Researcher: The target is a DUF2059 domain-containing protein from Rheinheimera, with this sequence: MKLKLMALTALVCCSFFSQAEPAKRETIEQVLKATDAPAMLDYAYAQMEQMMQANQTTPNDALSQKHMREMQQLFRTEMSWSQLEEPIIAMYTQVFSEEEMQSILGFYQSPAGQKLVKRQPELVQQSMQMMQTLMQGMMPKMQAMSEKHAKERAAQAAQ

The starting minibinder is: LVEFLIRRFRKVAEEVGDDEQVLYFAFPFLLRILFLFGGGGNEDDVRRLRDVYEEVLERARRR

Predicted structure:
Amino acid sequence: MKLKLMALTALVCCSFFSQAEPAKRETIEQVLKATDAPAMLDYAYAQMEQMMQANQTTPNDALSQKHMREMQQLFRTEMSWSQLEEPIIAMYTQVFSEEEMQSILGFYQSPAGQKLVKRQPELVQQSMQMMQTLMQGMMPKMQAMSEKHAKERAAQAAQ
Amino acid sequence: LVEFLIRRFRKVAEEVGDDEQVLYFAFPFLLRILFLFGGGGNEDDVRRLRDVYEEVLERARRR
Repeated sequence: MKLKLMALTALVCCSFFSQAEPAKRETIEQVLKATDAPAMLDYAYAQMEQMMQANQTTPNDALSQKHMREMQQLFRTEMSWSQLEEPIIAMYTQVFSEEEMQSILGFYQSPAGQKLVKRQPELVQQSMQMMQTLMQGMMPKMQAMSEKHAKERAAQAAQ
Repeated sequence: LVEFLIRRFRKVAEEVGDDEQVLYFAFPFLLRILFLFGGGGNEDDVRRLRDVYEEVLERARRR
């Protein structure tokens, strides 16, 4: 009787300690600061804008440059850091415990973590070049497939 | 995060009116945001992004 009661008490106590707390907003904000998240986003925009300029298909005149700049500004305003921060914090709260987020913070505050942060623009630039190459090869194939499917659907409807 | 990105992508596509430019530049940018902040997402997130891409592509072909 006493041994079974002691086992039941231990089971209940273990249940109280079984849940990890979600990552706290303050800890997540410190990680976003340590990784320089706003600057990473700004760098991503700069690379997109550079790619848009390099792949311009319209005449390079004042009107075309104005339209390109307006489009670039629309991306920046519709997906700004101030708008992305809350969805990112919400996702991290759902994915990470506070203990895990503290471990992540500790890494990014270390010398190795800071080196990784400084080197990330180089790695992302290489990834963007690879993605651009893949997209350039894939876009015509996807367009051709879509046109083929549209023709098949139109032919079926005429029957 | 993916839902937020999808909503903003749709809004940008409607405002720009040049779906080909949106597809060519905005979609790789969304993937980069997921890489930087979201770990690339899961299989469901990838499928939702692909569906939106195909939706915009189909609309561009009607023009």

Modeller: All the structures and binding effects discussed here are predicted by computation, not measured in a laboratory.

Researcher: The first step is Lys11Asn + Glu15Lys, in the binder's first helix. Lys11 forms a salt bridge with the target's Glu78, while Glu15 touches Leu74 and sits near that same negative charge. Would the pair disrupt binding?

Modeller: No, predicted binding looks undisturbed. Asn11 only grazes Glu78, but Lys15 takes over the salt bridge and still touches Leu74, so the loss and gain may cancel. The starting design remains the parent sequence, the best so far, on which each step builds.

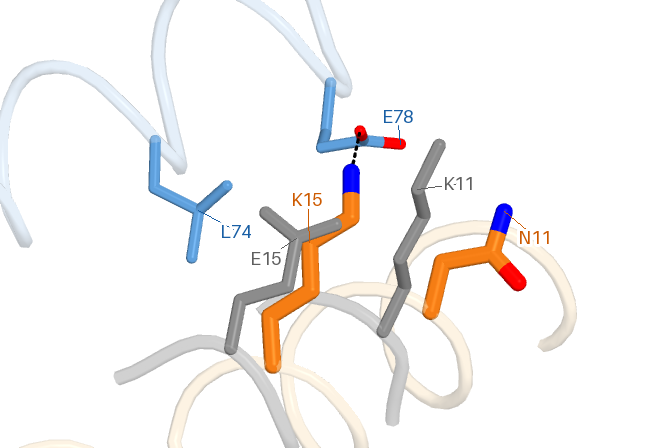
Lys11Asn + Glu15Lys near the target's Leu74 and Glu78, with old side chains gray, new ones orange and target residues blue. Each close-up shows one of several predicted models, with close polar atoms joined by dashes; only those that persist from model to model count as bonds in the text.

Researcher: The binder's Gly39 lies in a loop with no stable target contact. Tell me whether Gly39Pro gains or loses affinity.

Modeller: Neither; predicted affinity is about the same. Pro39 reaches the target's Met91 and Val95, but that apparently adds too little, and the swap is dropped.

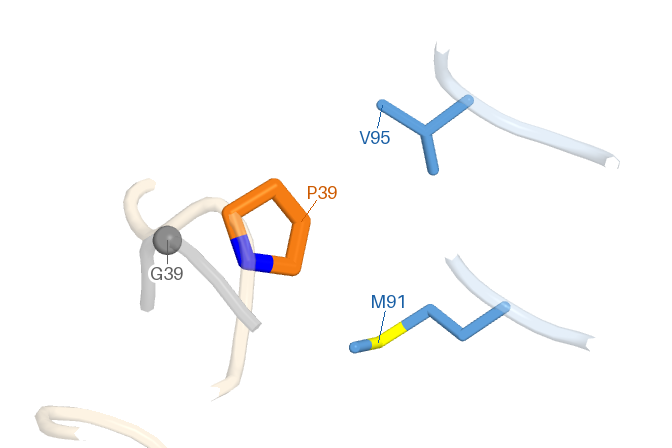
Gly39Pro with the target's Met91 and Val95.

Researcher: In the binder's second helix, Phe29 rests against the target's Ala44, Tyr45 and Met48. Does Glu15Val + Phe29Met leave binding unchanged?

Modeller: Yes, essentially unchanged in the prediction. Val15 keeps the target's Leu74, and Met29 keeps the ring's partners, suggesting that a flexible hydrophobic chain can substitute here. The parent sequence stands.

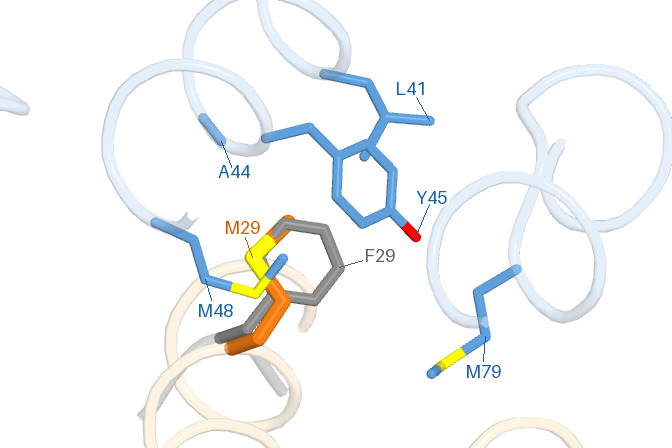
Phe29Met with the target's Ala44, Tyr45 and Met48.

Researcher: In the binder's third helix, Tyr53 touches the target's Met139 and Met142, and Glu58 hydrogen-bonds to Ser146. What is the expected affinity change for Tyr53Ile + Glu58Asp?

Modeller: None to speak of is predicted, so neither swap is kept. Both shorter side chains lose their hold on the target, which suggests those contacts contribute little.

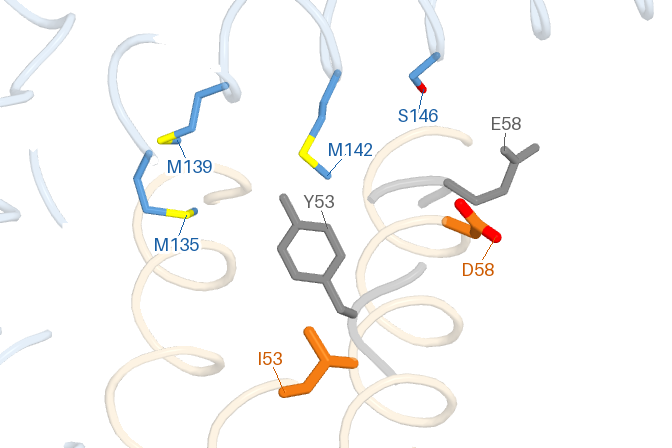
Tyr53Ile + Glu58Asp with the target's Met139, Met142 and Ser146.

Researcher: The binder's Tyr24, in the second helix, meets the target's Asn55, Gln136 and Met139, and Phe29 is as before. Rate Tyr24Asn + Phe29Ile: helps, hurts, or neutral?

Modeller: Neutral, as modelled, and not carried forward. Asn24 makes no lasting contact, while Ile29 holds the target's Tyr45 and Met48 but loses Ala44. Neither aromatic ring seems essential.

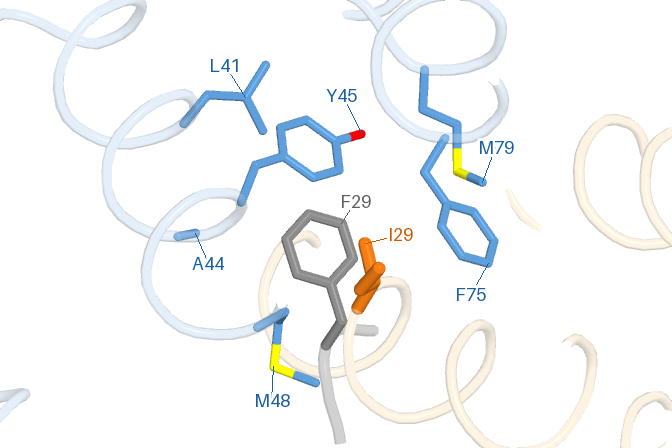
Phe29Ile with the target's Ala44, Tyr45 and Met48.

Researcher: Arg8, in the binder's first helix, forms a salt bridge with the target's Glu78 and touches Met79. Phe25, in the second, lies against Met51, Met52 and Asn55. Would Arg8Lys + Phe25Ile disrupt binding?

Modeller: No, the pair is predicted to enhance binding, and it enters the parent sequence. Lys8 keeps arginine's contacts and adds a hydrogen bond to the target's Gln83. Ile25 keeps the methionines but leaves Asn55, and the binder's Phe29 now reaches the target's Phe75. The added bond or a closer fit could be responsible, but neither swap can be credited alone.

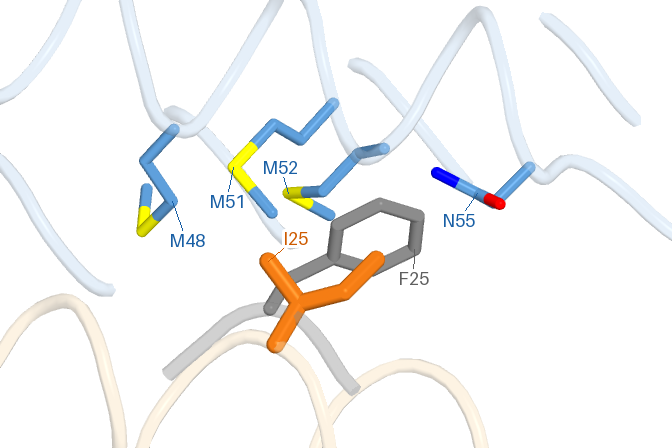
Phe25Ile with the target's Met51, Met52 and Asn55.

Researcher: Phe37, in the binder's second helix, sits among the target's Ala37, Met40, Trp81 and Ile88, with a backbone hydrogen bond to Tyr92. Tell me whether Phe37Leu gains or loses affinity.

Modeller: It loses predicted affinity and is discarded. Leu37 keeps the backbone bond and picks up the target's Leu41, but no longer reaches Met40 or Trp81. Leucine is probably too small to fill this hydrophobic pocket.

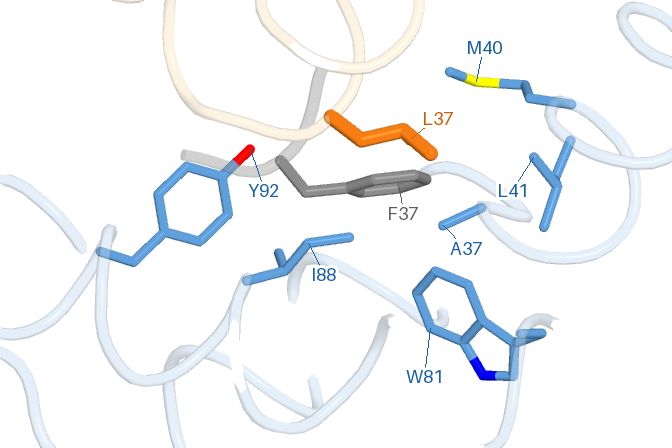
Phe37Leu with the target's Ala37, Met40, Leu41, Trp81, Ile88 and Tyr92.

Researcher: Gln21, in the same binder helix, hydrogen-bonds to the backbone of the target's Asn55. Does Gln21Asp leave binding unchanged?

Modeller: Yes, predicted binding hardly moves. Asp21 bonds to the target's Thr57 instead, seemingly an even trade, and the parent sequence keeps glutamine.

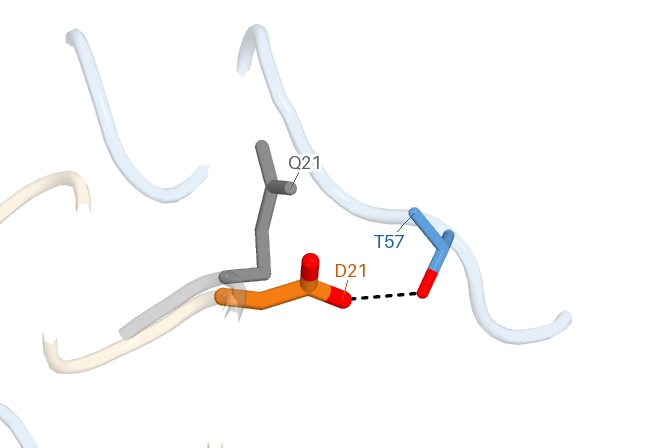
Gln21Asp with the target's Thr57, the old binder overlaid on the new pose.

Researcher: In the binder's first helix, Phe4 covers the target's Gln83, Leu84 and Pro87, and Glu15 still touches Leu74. What is the expected affinity change for Phe4Leu + Glu15Arg?

Modeller: A predicted decrease, so both are set aside. Leu4 loses the target's Gln83, while Arg15 keeps Leu74 but forms no salt bridge. Earlier pairs tolerate lysine and valine at position 15, so losing the ring is the likelier cause, though this step does not isolate it.

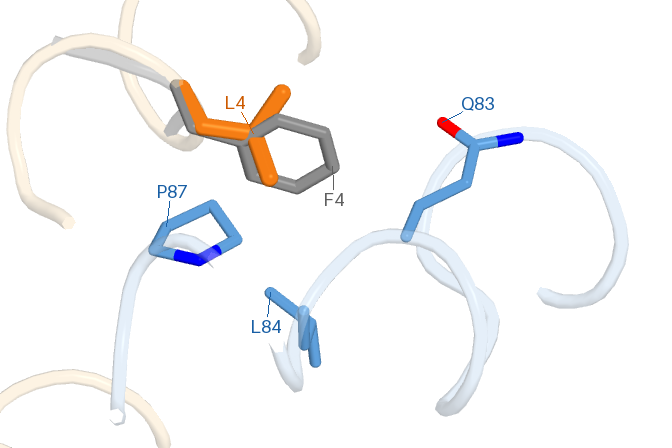
Phe4Leu with the target's Gln83, Leu84 and Pro87, the old binder overlaid on the new pose.

Researcher: Leu30, in the binder's second helix, touches the target's Met79. Rate Leu30Ile: helps, hurts, or neutral?

Modeller: Neutral in the prediction, and leucine stays. Ile30 touches the same methionine, so the branching of this hydrophobic side chain appears to matter little.

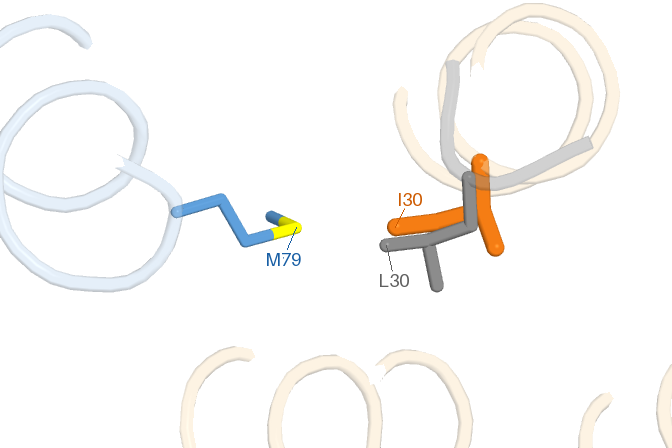
Leu30Ile with the target's Met79.

Researcher: Phe9, in the binder's first helix, only brushes the target's Met79. Would Phe9Asp disrupt binding?

Modeller: Yes, binding is predicted to weaken, and the swap is dropped. Asp9 brushes Met79 too, so the contacts don't explain it. Phenylalanine may support the binder's own core, where a charge would be costly.

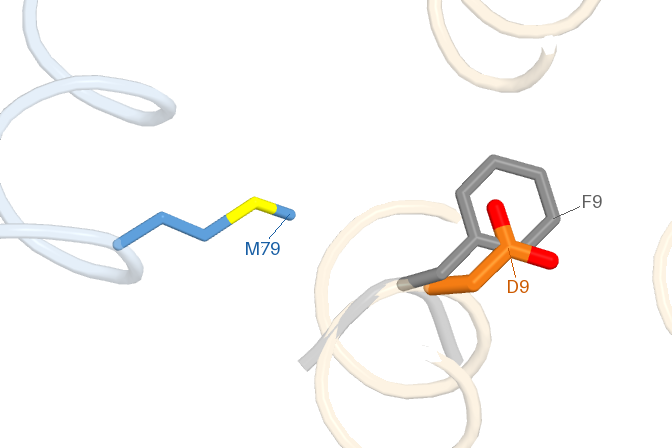
Phe9Asp with the target's Met79.

Researcher: Pro28, within the binder's second helix, has no persistent target contact in the current parent sequence. Tell me whether Pro28Glu gains or loses affinity.

Modeller: It gains predicted affinity and joins the parent sequence. Glu28 makes only glancing contact with the target's Met51 and Met128, hardly enough to explain the gain. Proline interrupts a helix's backbone hydrogen bonds, so removing it may steady this one.

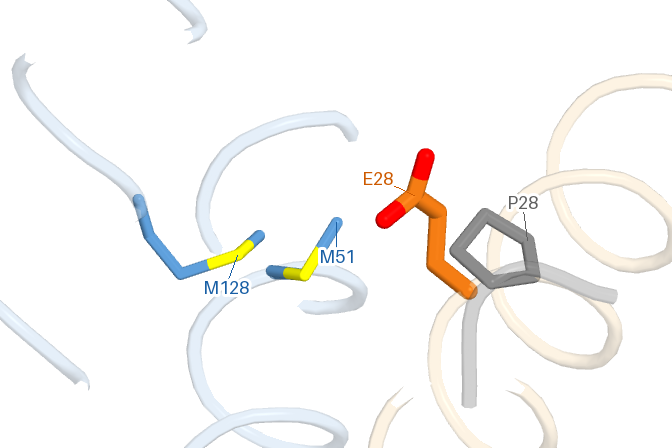
Pro28Glu with the target's Met51 and Met128.

Researcher: The binder's Phe37 still occupies the pocket by the target's Trp81 and bonds to Tyr92. Does Phe37Val leave binding unchanged?

Modeller: No, predicted binding goes down, so phenylalanine stays. Val37 touches the target's Ala37, Met40, Leu41 and Ile88, but loses Trp81 and the backbone bond. Leucine also misses Trp81, which suggests that reaching it with a large ring matters.

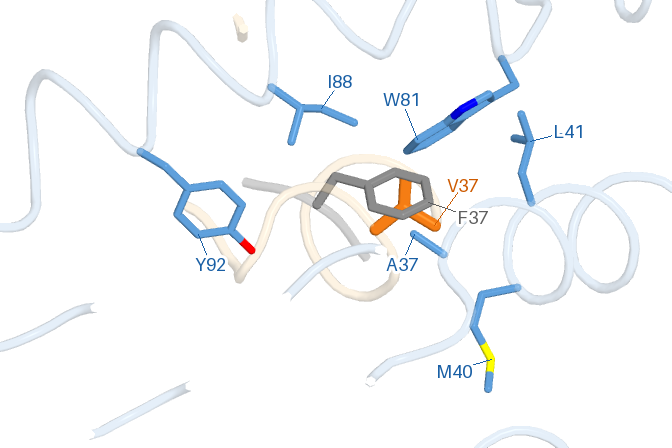
Phe37Val with the target's Ala37, Met40, Leu41, Trp81, Ile88 and Tyr92.

Researcher: The binder's Glu28 skims the target's Met51 and Met128. What is the expected affinity change for Glu28Gln?

Modeller: Next to none is predicted, and glutamate is retained. Gln28 lightly touches the target's Met51, Met131 and Gln132. The charge seems unnecessary, which fits the idea that the earlier gain comes from removing proline.

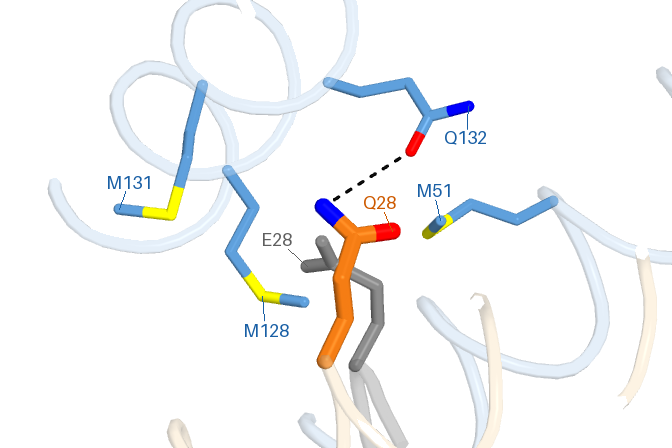
Glu28Gln with the target's Met51, Met128, Met131 and Gln132.

Researcher: The binder's Phe4 lies over the target's Gln83, Leu84 and Pro87, and Ile33, in the second helix, also meets Leu84. Rate Phe4Val + Ile33Ser: helps, hurts, or neutral?

Modeller: It hurts, with a large predicted loss, and is discarded. Val4 retains only the target's Pro87, and the small, polar Ser33 has no steady partner. Leaving Leu84 without either hydrophobic neighbour is a plausible cause, though the blame can't be divided between the swaps.

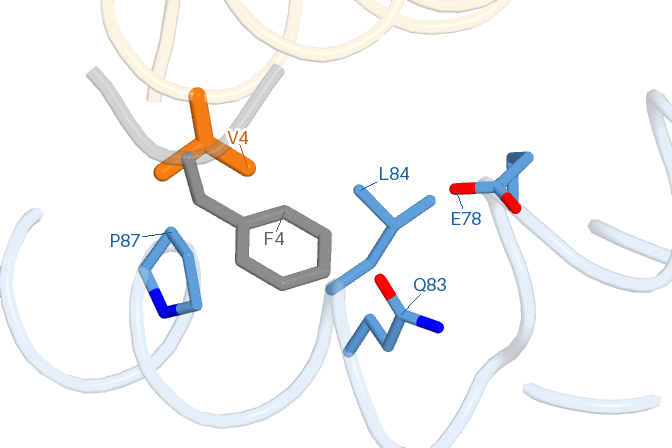
Phe4Val with the target's Gln83, Leu84 and Pro87.

Researcher: Leu1, at the binder's N-terminus, touches the target's Ile88 and Met91. Would Leu1Ile disrupt binding?

Modeller: Yes, modelled binding is weaker, so leucine remains. Ile1 keeps the target's Ile88 but loses Met91, and the binder's Phe37 loses its backbone bond to Tyr92. Branching closer to the backbone may shift how this end of the interface sits.

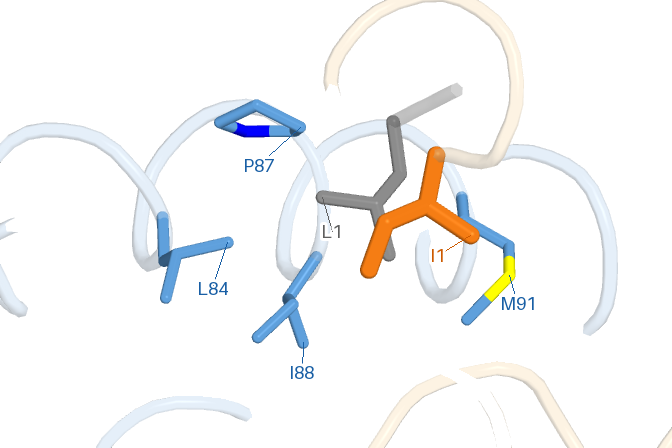
Leu1Ile with the target's Ile88 and Met91.

Researcher: The binder's Ile25 contacts the target's Met51 and Met52, and Leu30 contacts Met79. Tell me whether Ile25Arg + Leu30Met gains or loses affinity.

Modeller: Neither; predicted affinity holds about level, and the parent sequence stands. Arg25 lies against the target's Met68 and Met71 instead, perhaps using its long hydrocarbon stem, and Met30 adds Phe75. The binder's Lys8 loses its bond to Gln83, so gains and losses may balance.

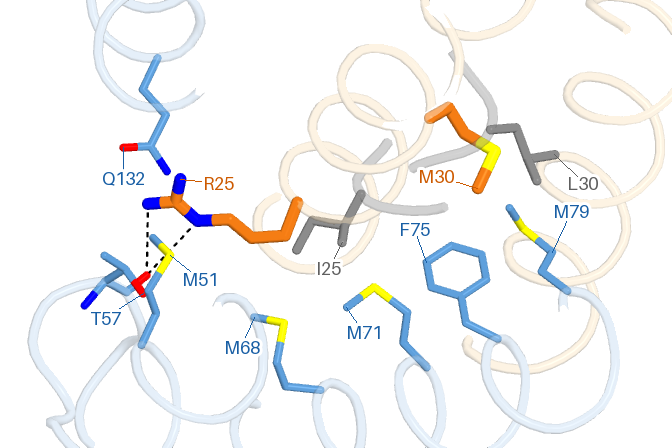
Ile25Arg + Leu30Met with the target's Met51, Met68, Met71, Phe75 and Met79.

Researcher: Val16, in the binder's first helix, touches the target's Met71. Does Val16Leu leave binding unchanged?

Modeller: No, predicted binding goes up, and the swap is kept. Leu16 spans the target's His67, Glu70 and Met71, and the binder's Val12 now meets Met71 too. The longer side chain probably covers this stretch of target helix better, even though Lys8 loses its bond to Gln83.

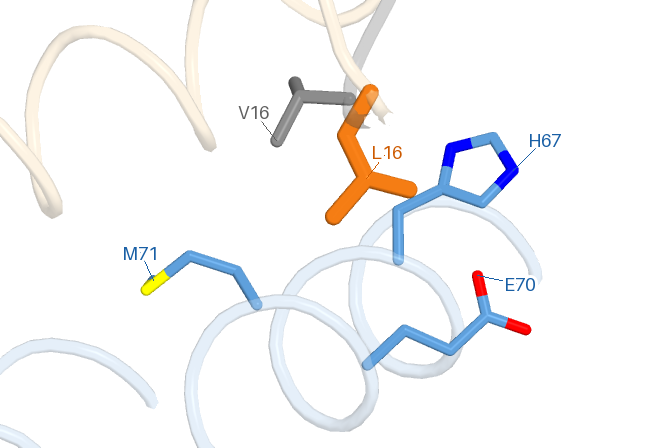
Val16Leu with the target's His67, Glu70 and Met71, the old binder overlaid on the new pose.

Researcher: Which design comes out best overall?

Modeller: The one carrying Arg8Lys + Val16Leu + Phe25Ile + Pro28Glu, which is predicted to bind far better than the start, with a confidently modelled interface. Its sequence is: LVEFLIRKFRKVAEELGDDEQVLYIAFEFLLRILFLFGGGGNEDDVRRLRDVYEEVLERARRR

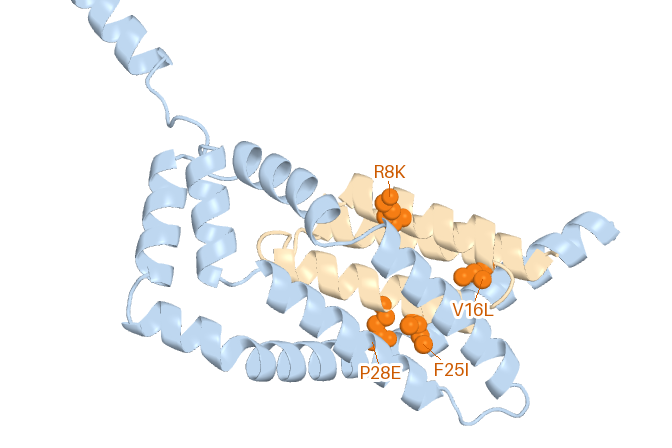
The whole final complex, with the target pale blue, the binder pale orange and side chains that differ from the start as orange spheres.

Researcher: What does this target want from a binder?

Modeller: The predictions favor hydrophobic side chains from the binder's first two helices laid against a methionine-rich helical surface. The clearest preferences are for Phe37 in the pocket by the target's Trp81, Leu1 against Met91, and the reach of Leu16 across His67, Glu70 and Met71. Paired swaps also point to keeping Phe4 and Ile33 over the target's Leu84.

Among polar contacts, the best design retains salt bridges from Lys8 and Lys11 to the target's Glu78, with Lys8 and Ile25 favored as a pair. Binder position 28 does about equally well with glutamate or glutamine. Positions 29 and 30 accept several hydrophobic shapes, while the side-chain contacts of 24, 53 and 58 look dispensable.

The predictions argue against smaller side chains at binder position 37, shrinking 4 and 33 together, isoleucine at 1, proline at 28, and aspartate at 9, even though that position hardly meets the target.